# Fitting a nanobody to a DUF952 domain, one side chain at a time

A surface that mixes greasy side chains with acids and bases poses an awkward problem: a binder has to cover the nonpolar parts without burying charges that have no partner. The surface here belonged to the DUF952 domain-containing protein of Neorhodopirellula lusitana, and the binder was a 124-residue nanobody. All the complexes were modelled, so structures and binding outcomes alike are predictions, not measurements.

Target sequence: MPAATICKIITHPELEQAIRTGSFAGSTLDQADGFLHFSTEAQVAGTLAAHYAGATDLWLIRVRTQVLGDDLRWEKSRDGSLFPHLYGTLLTRKVDCIEPIDAQP

Starting nanobody: DVQLVESGGGLVHPGGSLRLSCAASGRTSGILFMGWFRQAPGKDREFVAAIFLSGGNTYYADSVQGRFTISRDNDKNSVYLQMNSLKPEDTAVYYCAAVALRGGKIPIGSLFYWGRGTQVTVSS

Computed backbone of the complex, before any changes:
């Protein structure tokens, strides 16, 4: 069952860019892949551990899937788990909330 | 809320300088970001400059880089925009903007708190 809310970990510079421009441009990887990489709530801890270990100045954005329409797809990663991918623009006004997070629990 | 009040706008000749001020009041302890946007008649509101309050990092639009300087006064919850070498294309209403946490999060609906704006006119 697809999650009702999906999450994305972003860096401080990425948040600042989104504030300035009104939309989330995504990471270098997102831009290269052509979609924004998201996680479910349950997948966030794994993403932090795999890609952001020891990092500071991180933020978690939360987006309700109902506001994203057909641009949201659920696609398998290498481990077979489905991850939410957004093929389109995420406007900052569509985000449910933004909160600071720490890579170290 | 956060309430933002701008001051320091006015009329100036090309090449001149102005200093804008923005005072924040209300629930200011959660402010993460203060900055300036501007809007010329018939154009979209555009980013000018920002300062991130916890780290002090500053950012500028390419069109103002090297001419404008943003700074803050922690004791007064105020930010300033020093505008030098002003050009007619800098003519606009300048808006102070802030992003703030509420309950540990940035709430949905309106990302920014906005001031009422102050007019800057650069004419020969």
């Amino acid at each position: 069952m697809p999650a009702a809310t999906i999450c994305k970990i972003i860096t401080h510079p990425e948040l600042e860019q989104a504030i300035r421009t009104g939309s989330f441009a995504g990471s270098t990887l997102d831009q290269a892949d052509g979609f924004l990489h998201f996680s479910t709530e349950a997948q966030v801890a794994g993403t932090l551990a795999a890609h952001y270990a020891g990092a500071t100045d991180l933020w978690l954005i939360r987006v309700r899937t109902q506001v994203l329409g057909d641009d949201l797809r659920w696609e398998k990663s290498r481990d077979g788990s489905l991850f939410p991918h957004l093929y389109g623009t995420l406007l900052t006004r569509k985000v449910d909330c933004i909160e600071p997070i720490d890579a170290q629990p | 809320d956060v309430q933002l009040v701008e001051s320091g706008g006015g009329l100036v000749h090309p090449g001149g300088s102005l200093r804008l001020s923005c005072a924040a009041s209300g629930r200011t302890s959660g402010i993460l970001f203060m900055g300036w946007f501007r809007q010329a008649p018939g154009k979209d509101r555009e980013f000018v400059a920002a300062i991130f309050l916890s780290g002090g990092n500053t950012y500028y639009a390419d069109s103002v880089q090297g001419r404008f300087t943003i700074s803050r006064d922690n004791d007064k919850n105020s930010v300033y925009l020093q505008m030098n070498s002003l050009k007619p294309e800098d003519t606009a209403v300048y808006y102070c903007a802030a992003v703030a946490l509420r309950g540990g999060k940035i709430p949905i609906g309106s990302l920014f708190y906005w001031g009422r704006g102050t007019q800057v006119t650069v004419s020969s």

Numbering runs sequentially along each chain and follows no antibody scheme. Each step made one mutation in the working design, meaning the best design up to that point.

## Step 1: p.Val99Trp

Val99, in the binder's CDR3 loop, had no assignable contacts because the starting nanobody could not be placed reliably on the target. With tryptophan, predicted engagement faded. The variant's placement was also uncertain, so contacts offered no explanation, and valine stayed.

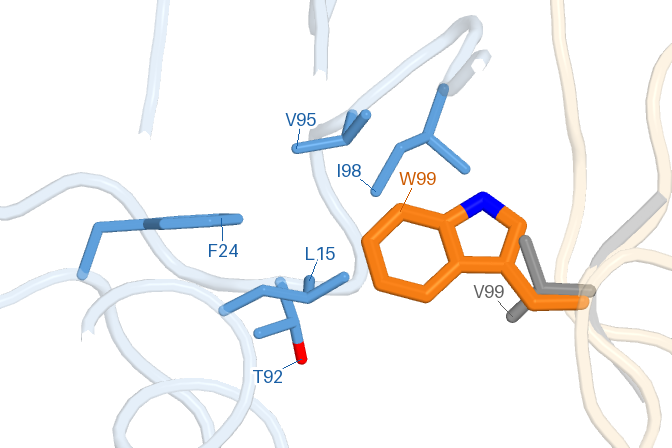
The p.Val99Trp site, with the old binder overlaid on the new pose, shows the old side chain in gray, the new in orange, and target Leu15, Phe24, Thr92, Val95 and Ile98 in blue. The close-ups each come from a single predicted structure, whose polar contacts are dashed; some don't hold up in repeat predictions, and the text doesn't count them.

## Step 2: p.Leu32Ile

CDR1's Leu32, likewise without known partners, became its isomer. Our model estimated that this left binding about the same. Ile32 only grazed target Trp59, probably too lightly to matter, and leucine was retained.

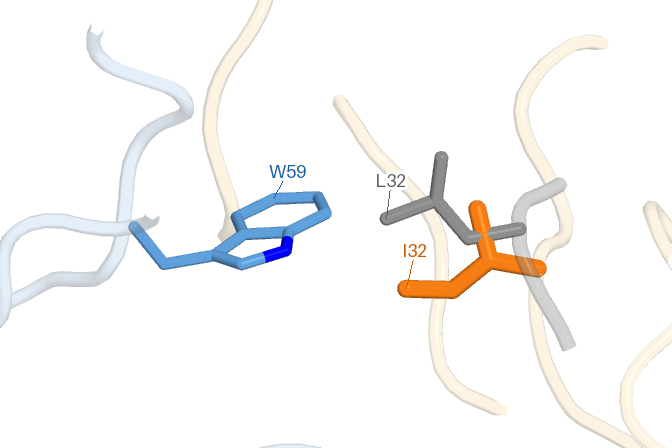
The p.Leu32Ile mutation is shown beside target Trp59.

## Step 3: p.Tyr59Phe

This mutation removed the hydroxyl from CDR2's Tyr59, whose contacts were still undefined. The variant was a worse predicted binder than the working design and was dropped. A lost hydrogen bond was conceivable, but neither complex was reliable enough to show one.

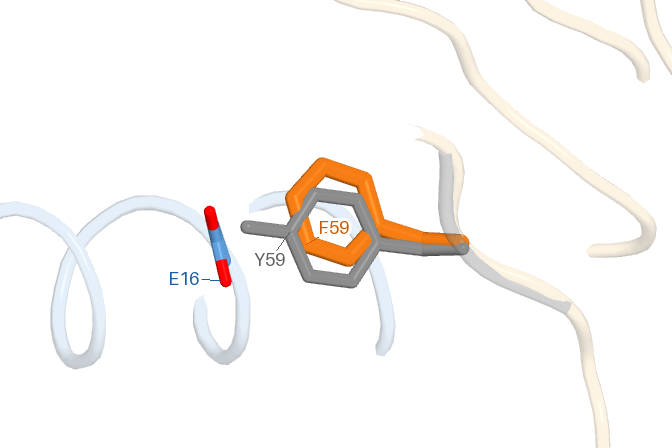
Target Glu16 is drawn with p.Tyr59Phe, the old binder overlaid on the new pose.

## Step 4: p.Lys105Leu

Lys105 in CDR3, with no established partner, gave up its positive charge. Of the two, the working design was predicted to bind better, so lysine stayed. The variant had no dependable orientation from which to read a cause.

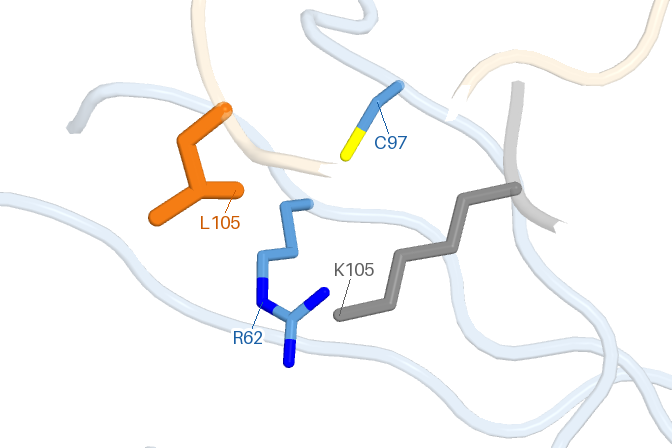
Target Arg62 and Cys97 accompany p.Lys105Leu, with the old binder superposed on the new pose.

## Step 5: p.Leu32Val

Binder Leu32, still without definite contacts, was shortened to valine. Given that change, the variant was expected to fall short of the working design and was discarded. Its pose was unresolved, although the tolerance of isoleucine suggested that size mattered more than branching.

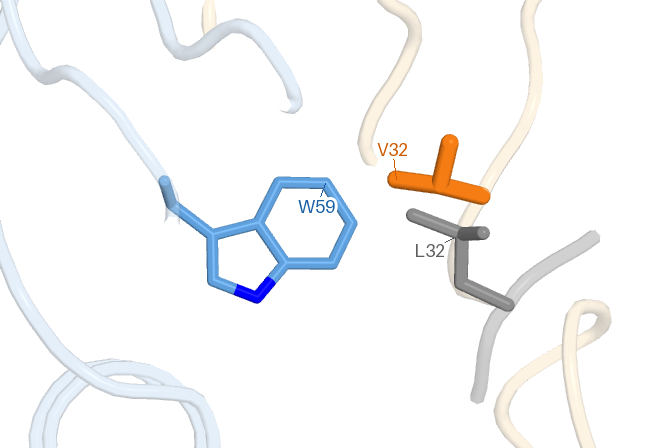
The p.Leu32Val mutation is shown with target Trp59.

## Step 6: p.Gly104Met

Methionine replaced CDR3's Gly104, which had no reliable position against the target. Modelled engagement weakened, and glycine remained. No trustworthy contacts emerged, but the loop may have needed backbone angles that glycine adopts more easily than other residues.

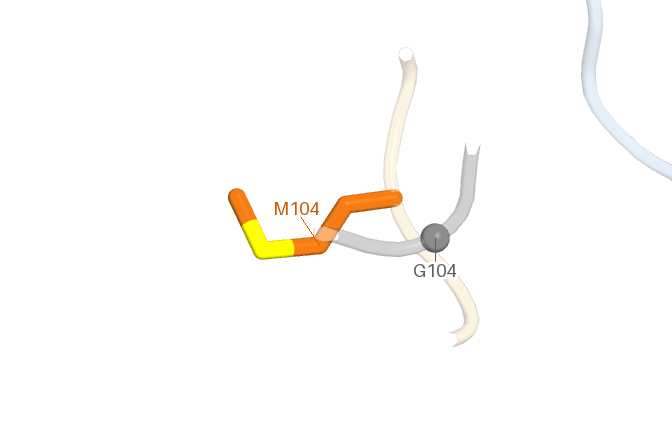
The p.Gly104Met site has no target residue near enough to draw.

## Step 7: p.Leu111Ile

At CDR3's Leu111, whose partners were unknown, the side-chain branch moved closer to the backbone. Our model estimated that this diminished binding, so leucine stayed. The complex was again too uncertain to explain why.

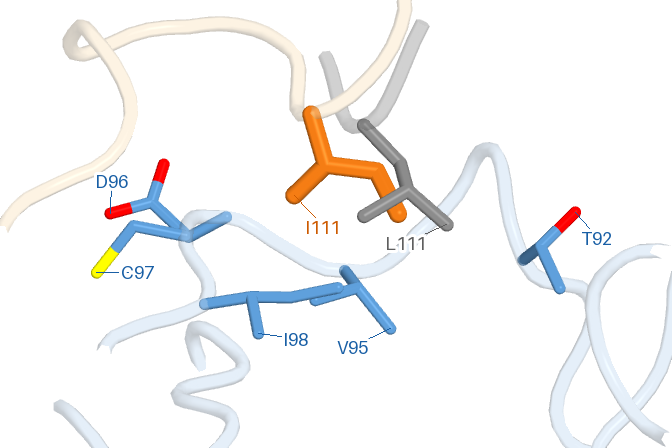
Target Thr92 and Val95 through Ile98 are drawn with p.Leu111Ile, the old binder overlaid on the new pose.

## Step 8: p.Ile108Arg

Ile108 in CDR3, also lacking defined contacts, became a long, positively charged arginine. The variant was a better predicted binder than the working design and replaced it.

The nanobody now had an interpretable pose, in which Arg108 formed both a salt bridge and a backbone-to-backbone hydrogen bond with target Asp96. The charge pair, which isoleucine could not offer, plausibly helped align the loop with this target strand.

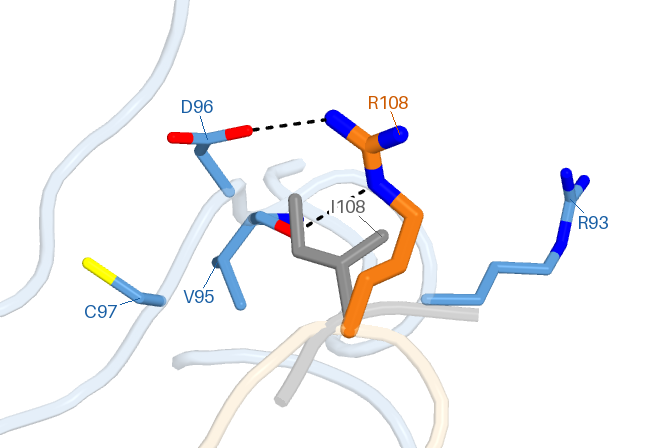
The p.Ile108Arg mutation is shown among target Arg93, Val95, Asp96 and Cys97.

## Step 9: p.Gly55Ser

CDR2's Gly55 had made no consistent contact with the target. Between the working design and the serine variant, the better computed binder was the variant, which was carried forward.

Ser55 hydrogen-bonded to target Glu16, and binder Asn57 gained a hydrogen bond to the same helical residue. A carboxylate can accept several such bonds, so the small hydroxyl probably helped organize a group of donors around it.

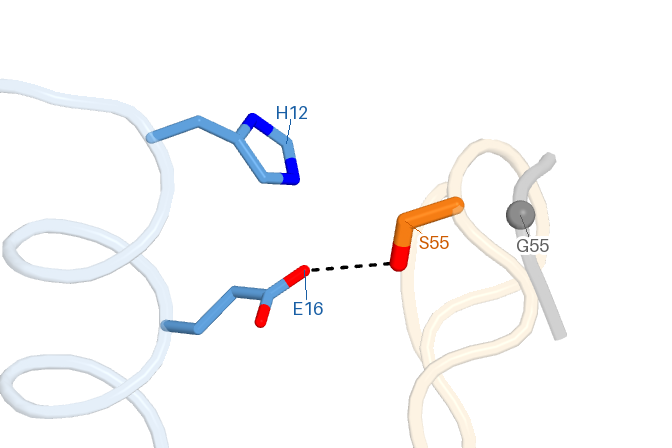
Target His12 and Glu16 appear with p.Gly55Ser, the old binder superposed on the new pose.

## Step 10: p.Leu32Phe

In the working design, binder Leu32 just brushed target Trp59. With phenylalanine there, the variant was expected to fall short in binding and was set aside.

The ring rested against target Ile19 instead. Taken with isoleucine and valine, this suggested a preference for a leucine-sized residue, though the new contact did not itself explain the loss.

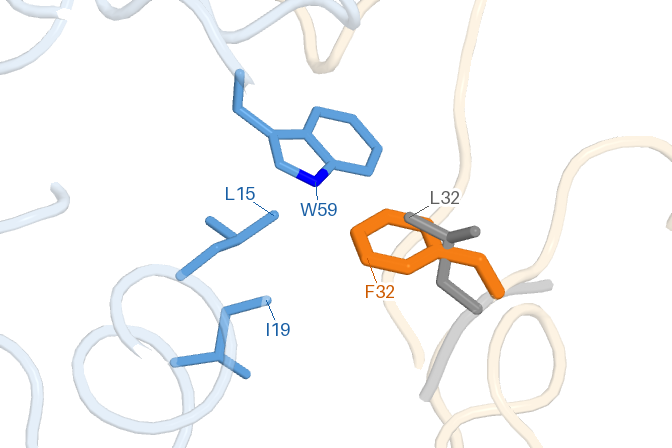
The p.Leu32Phe mutation is shown with target Leu15, Ile19 and Trp59.

## Step 11: p.Pro107Tyr

Pro107 in CDR3 had made only glancing contact with target Asp96 and Cys97. With tyrosine, predicted engagement intensified greatly, and the variant became the working design.

Tyr107 packed against target Cys97, which binder Lys105 stopped touching, while binder Arg108 gained a hydrogen bond to the backbone of target Val95. The broad ring may have covered the strand better, and removing proline may have let the loop settle. This one mutation could not separate the two effects.

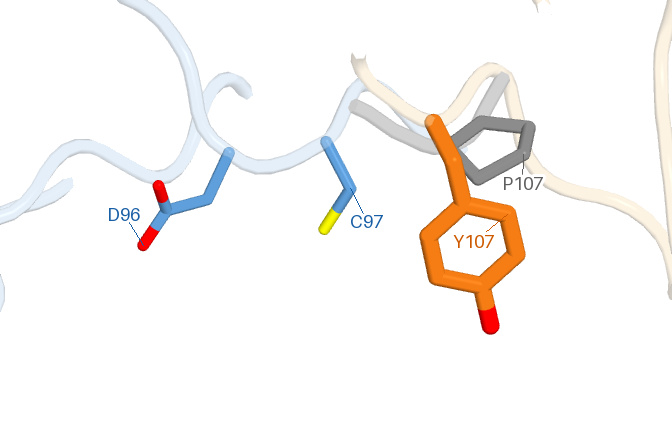
The p.Pro107Tyr mutation is shown beside target Asp96 and Cys97.

## Step 12: p.Lys105Ile

Binder Lys105 lay against target Glu99 at this stage. Our model estimated that isoleucine sharply diminished binding, so it was rejected.

Ile105 touched both Cys97 and Glu99 of the target, but extra packing apparently could not replace a positive charge near an acid. That reading also fitted the earlier leucine result, although no lysine salt bridge was seen.

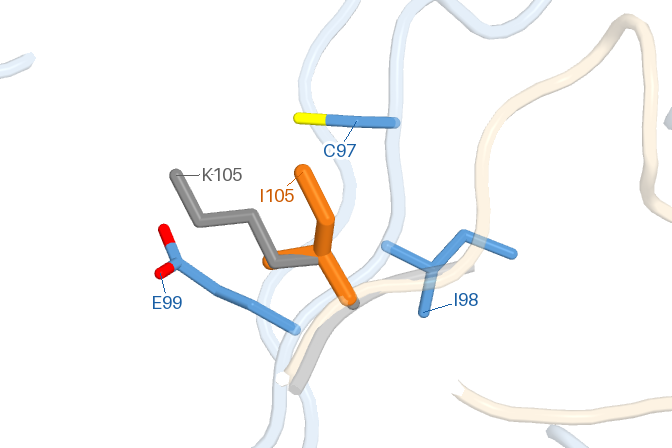
Target Cys97, Ile98 and Glu99 are drawn around p.Lys105Ile.

## Step 13: p.Lys105Asp

The same lysine beside target Glu99 was exchanged for a short acid. This variant was a far worse predicted binder than the working design, and lysine again stayed.

The complex could no longer be modelled with confidence. Repulsion from Glu99 was a plausible cause, consistent with a preference for positive charge here.

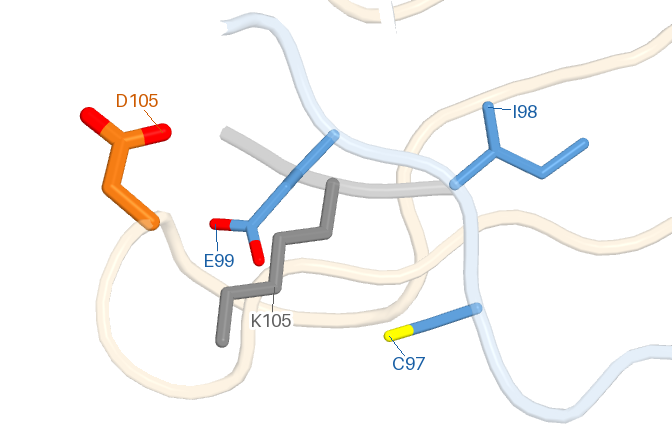
The p.Lys105Asp variant is overlaid on the earlier design's pose, with target Cys97, Ile98 and Glu99.

## Step 14: p.Phe112Tyr

CDR3's Phe112, which leaned on target Ile19, received a hydroxyl. Of the two designs, neither was clearly the better predicted binder, so phenylalanine remained.

Tyr112 kept the packing and hydrogen-bonded to the Ile19 backbone, while binder Ile106 gained contact with target Leu15. The new bond may only have repaid the cost of stripping water from the hydroxyl.

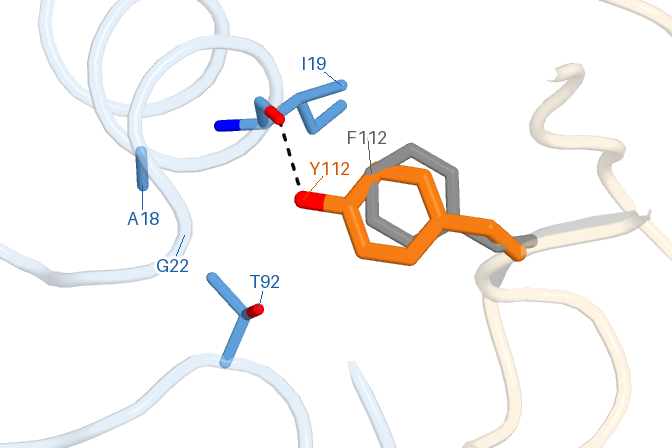
The p.Phe112Tyr mutation is shown with target Ala18, Ile19, Gly22 and Thr92.

## Step 15: p.Leu101Arg

Leu101 in CDR3 sat against target Trp59. Given arginine, the variant was expected to bind far less well than the working design and was not kept.

Arg101 still contacted Trp59, so the contacts alone did not account for the drop. Leucine probably covered the indole ring without the penalty of partly burying a charge.

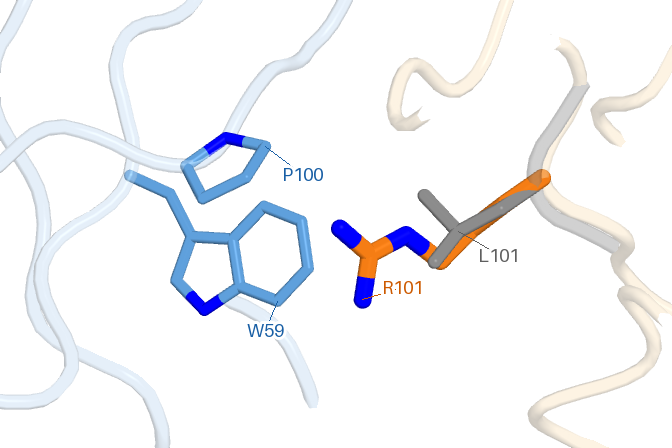
Target Trp59 and Pro100 are drawn beside p.Leu101Arg.

## Step 16: p.Arg108Leu

Binder Arg108 bonded to target Asp96 and the Val95 backbone and lay along Arg93, though close to the like charge of target Arg64. With leucine, modelled engagement faded steeply, and arginine was retained.

Leu108 traded those interactions for packing against target Thr92 and Ile98. Binder Leu111 also lost target Thr92, and binder Phe112 lost target Ile19. Since isoleucine had also been inferior, arginine's polar bonds likely held this stretch of CDR3 in place.

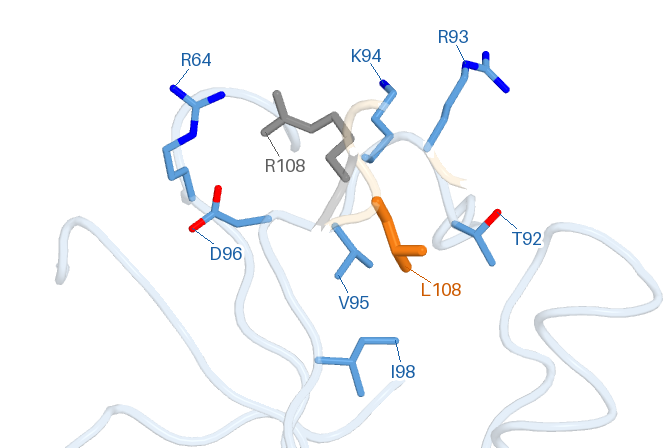
The p.Arg108Leu site is shown with target residues including Arg64, Thr92, Arg93, Val95, Asp96 and Ile98.

## Step 17: p.Phe33Leu

CDR1's Phe33 pressed against target Ile19. Our model estimated that leucine greatly reduced binding, so the ring stayed.

Leu33 still reached Ile19, and binder Leu32, Lys105 and Arg108 gained packing against target Trp59, Cys97 and Asp96, respectively. However, Arg108 lost its hydrogen bond to the target Val95 backbone. The smaller side chain may have let the interface slip into a poorer fit.

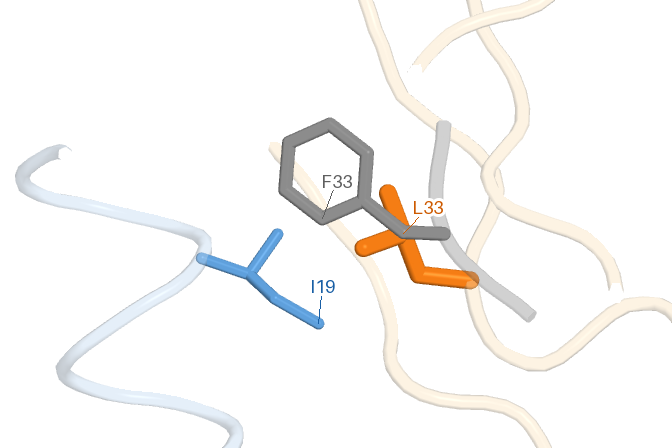
The p.Phe33Leu mutation is shown beside target Ile19.

## Step 18: p.Tyr59Arg

Binder Tyr59 hydrogen-bonded to target Glu16 and rested against both Glu16 and Arg20. The arginine variant was a much poorer predicted binder than the working design and was discarded.

Arg59 formed a salt bridge with Glu16 but brought positive charge near target Arg20. Binder Leu32 gained packing against target Trp59, while the hydrogen bonds from binder Asn57 to Glu16 and from binder Arg108 to target Val95 disappeared. Considering phenylalanine too, this spot seemed to suit a neutral ring that could donate a hydrogen bond.

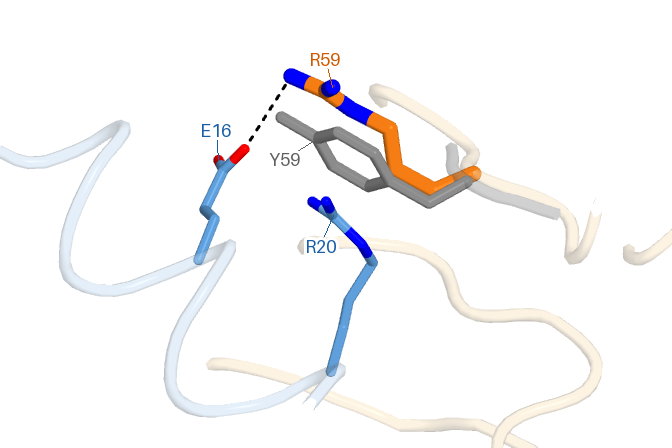
Target Glu16 and Arg20 are drawn with p.Tyr59Arg.

## The resulting design: p.Gly55Ser, p.Pro107Tyr and p.Ile108Arg

The best design overall was the one reached in step 11. It had a confidently modelled interface and was predicted to bind far better than the starting nanobody.

Final sequence: DVQLVESGGGLVHPGGSLRLSCAASGRTSGILFMGWFRQAPGKDREFVAAIFLSSGNTYYADSVQGRFTISRDNDKNSVYLQMNSLKPEDTAVYYCAAVALRGGKIYRGSLFYWGRGTQVTVSS

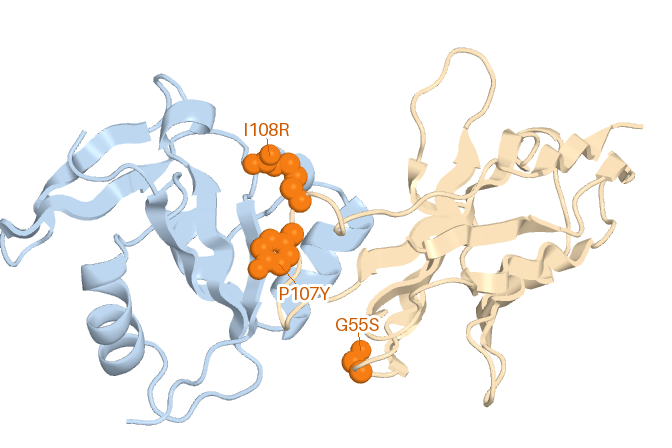
The whole final complex shows the target in pale blue and the binder in pale orange, with Ser55, Tyr107 and Arg108 as orange spheres.

## What this target wants from a binder

Along the target strand from Asp96 to Glu99, the predictions favored a CDR3 that paired backbone to backbone through Ile106 and Arg108. They preferred arginine at binder position 108 for target Asp96 and Val95, tyrosine at 107 over target Cys97, and lysine at 105 beside target Glu99.

On the helical side, they favored neutral hydrogen-bond donors around target Glu16, supplied by binder Ser55, Asn57 and Tyr59. Target Ile19 was covered by the nonpolar binder residues Phe33, Phe52, Val99 and Phe112, with tyrosine tolerated at 112, while binder Leu101 met target Trp59. Framework Phe47 touched target Arg20, but like Phe52 and Ile106 it was never varied.

The predictions argued against removing the positive charges at binder positions 105 and 108, adding arginine at 59 or 101, shrinking Phe33, or resizing Leu32. Extra contacts alone were a poor guide, since several variants gained some while their predicted binding stalled or fell.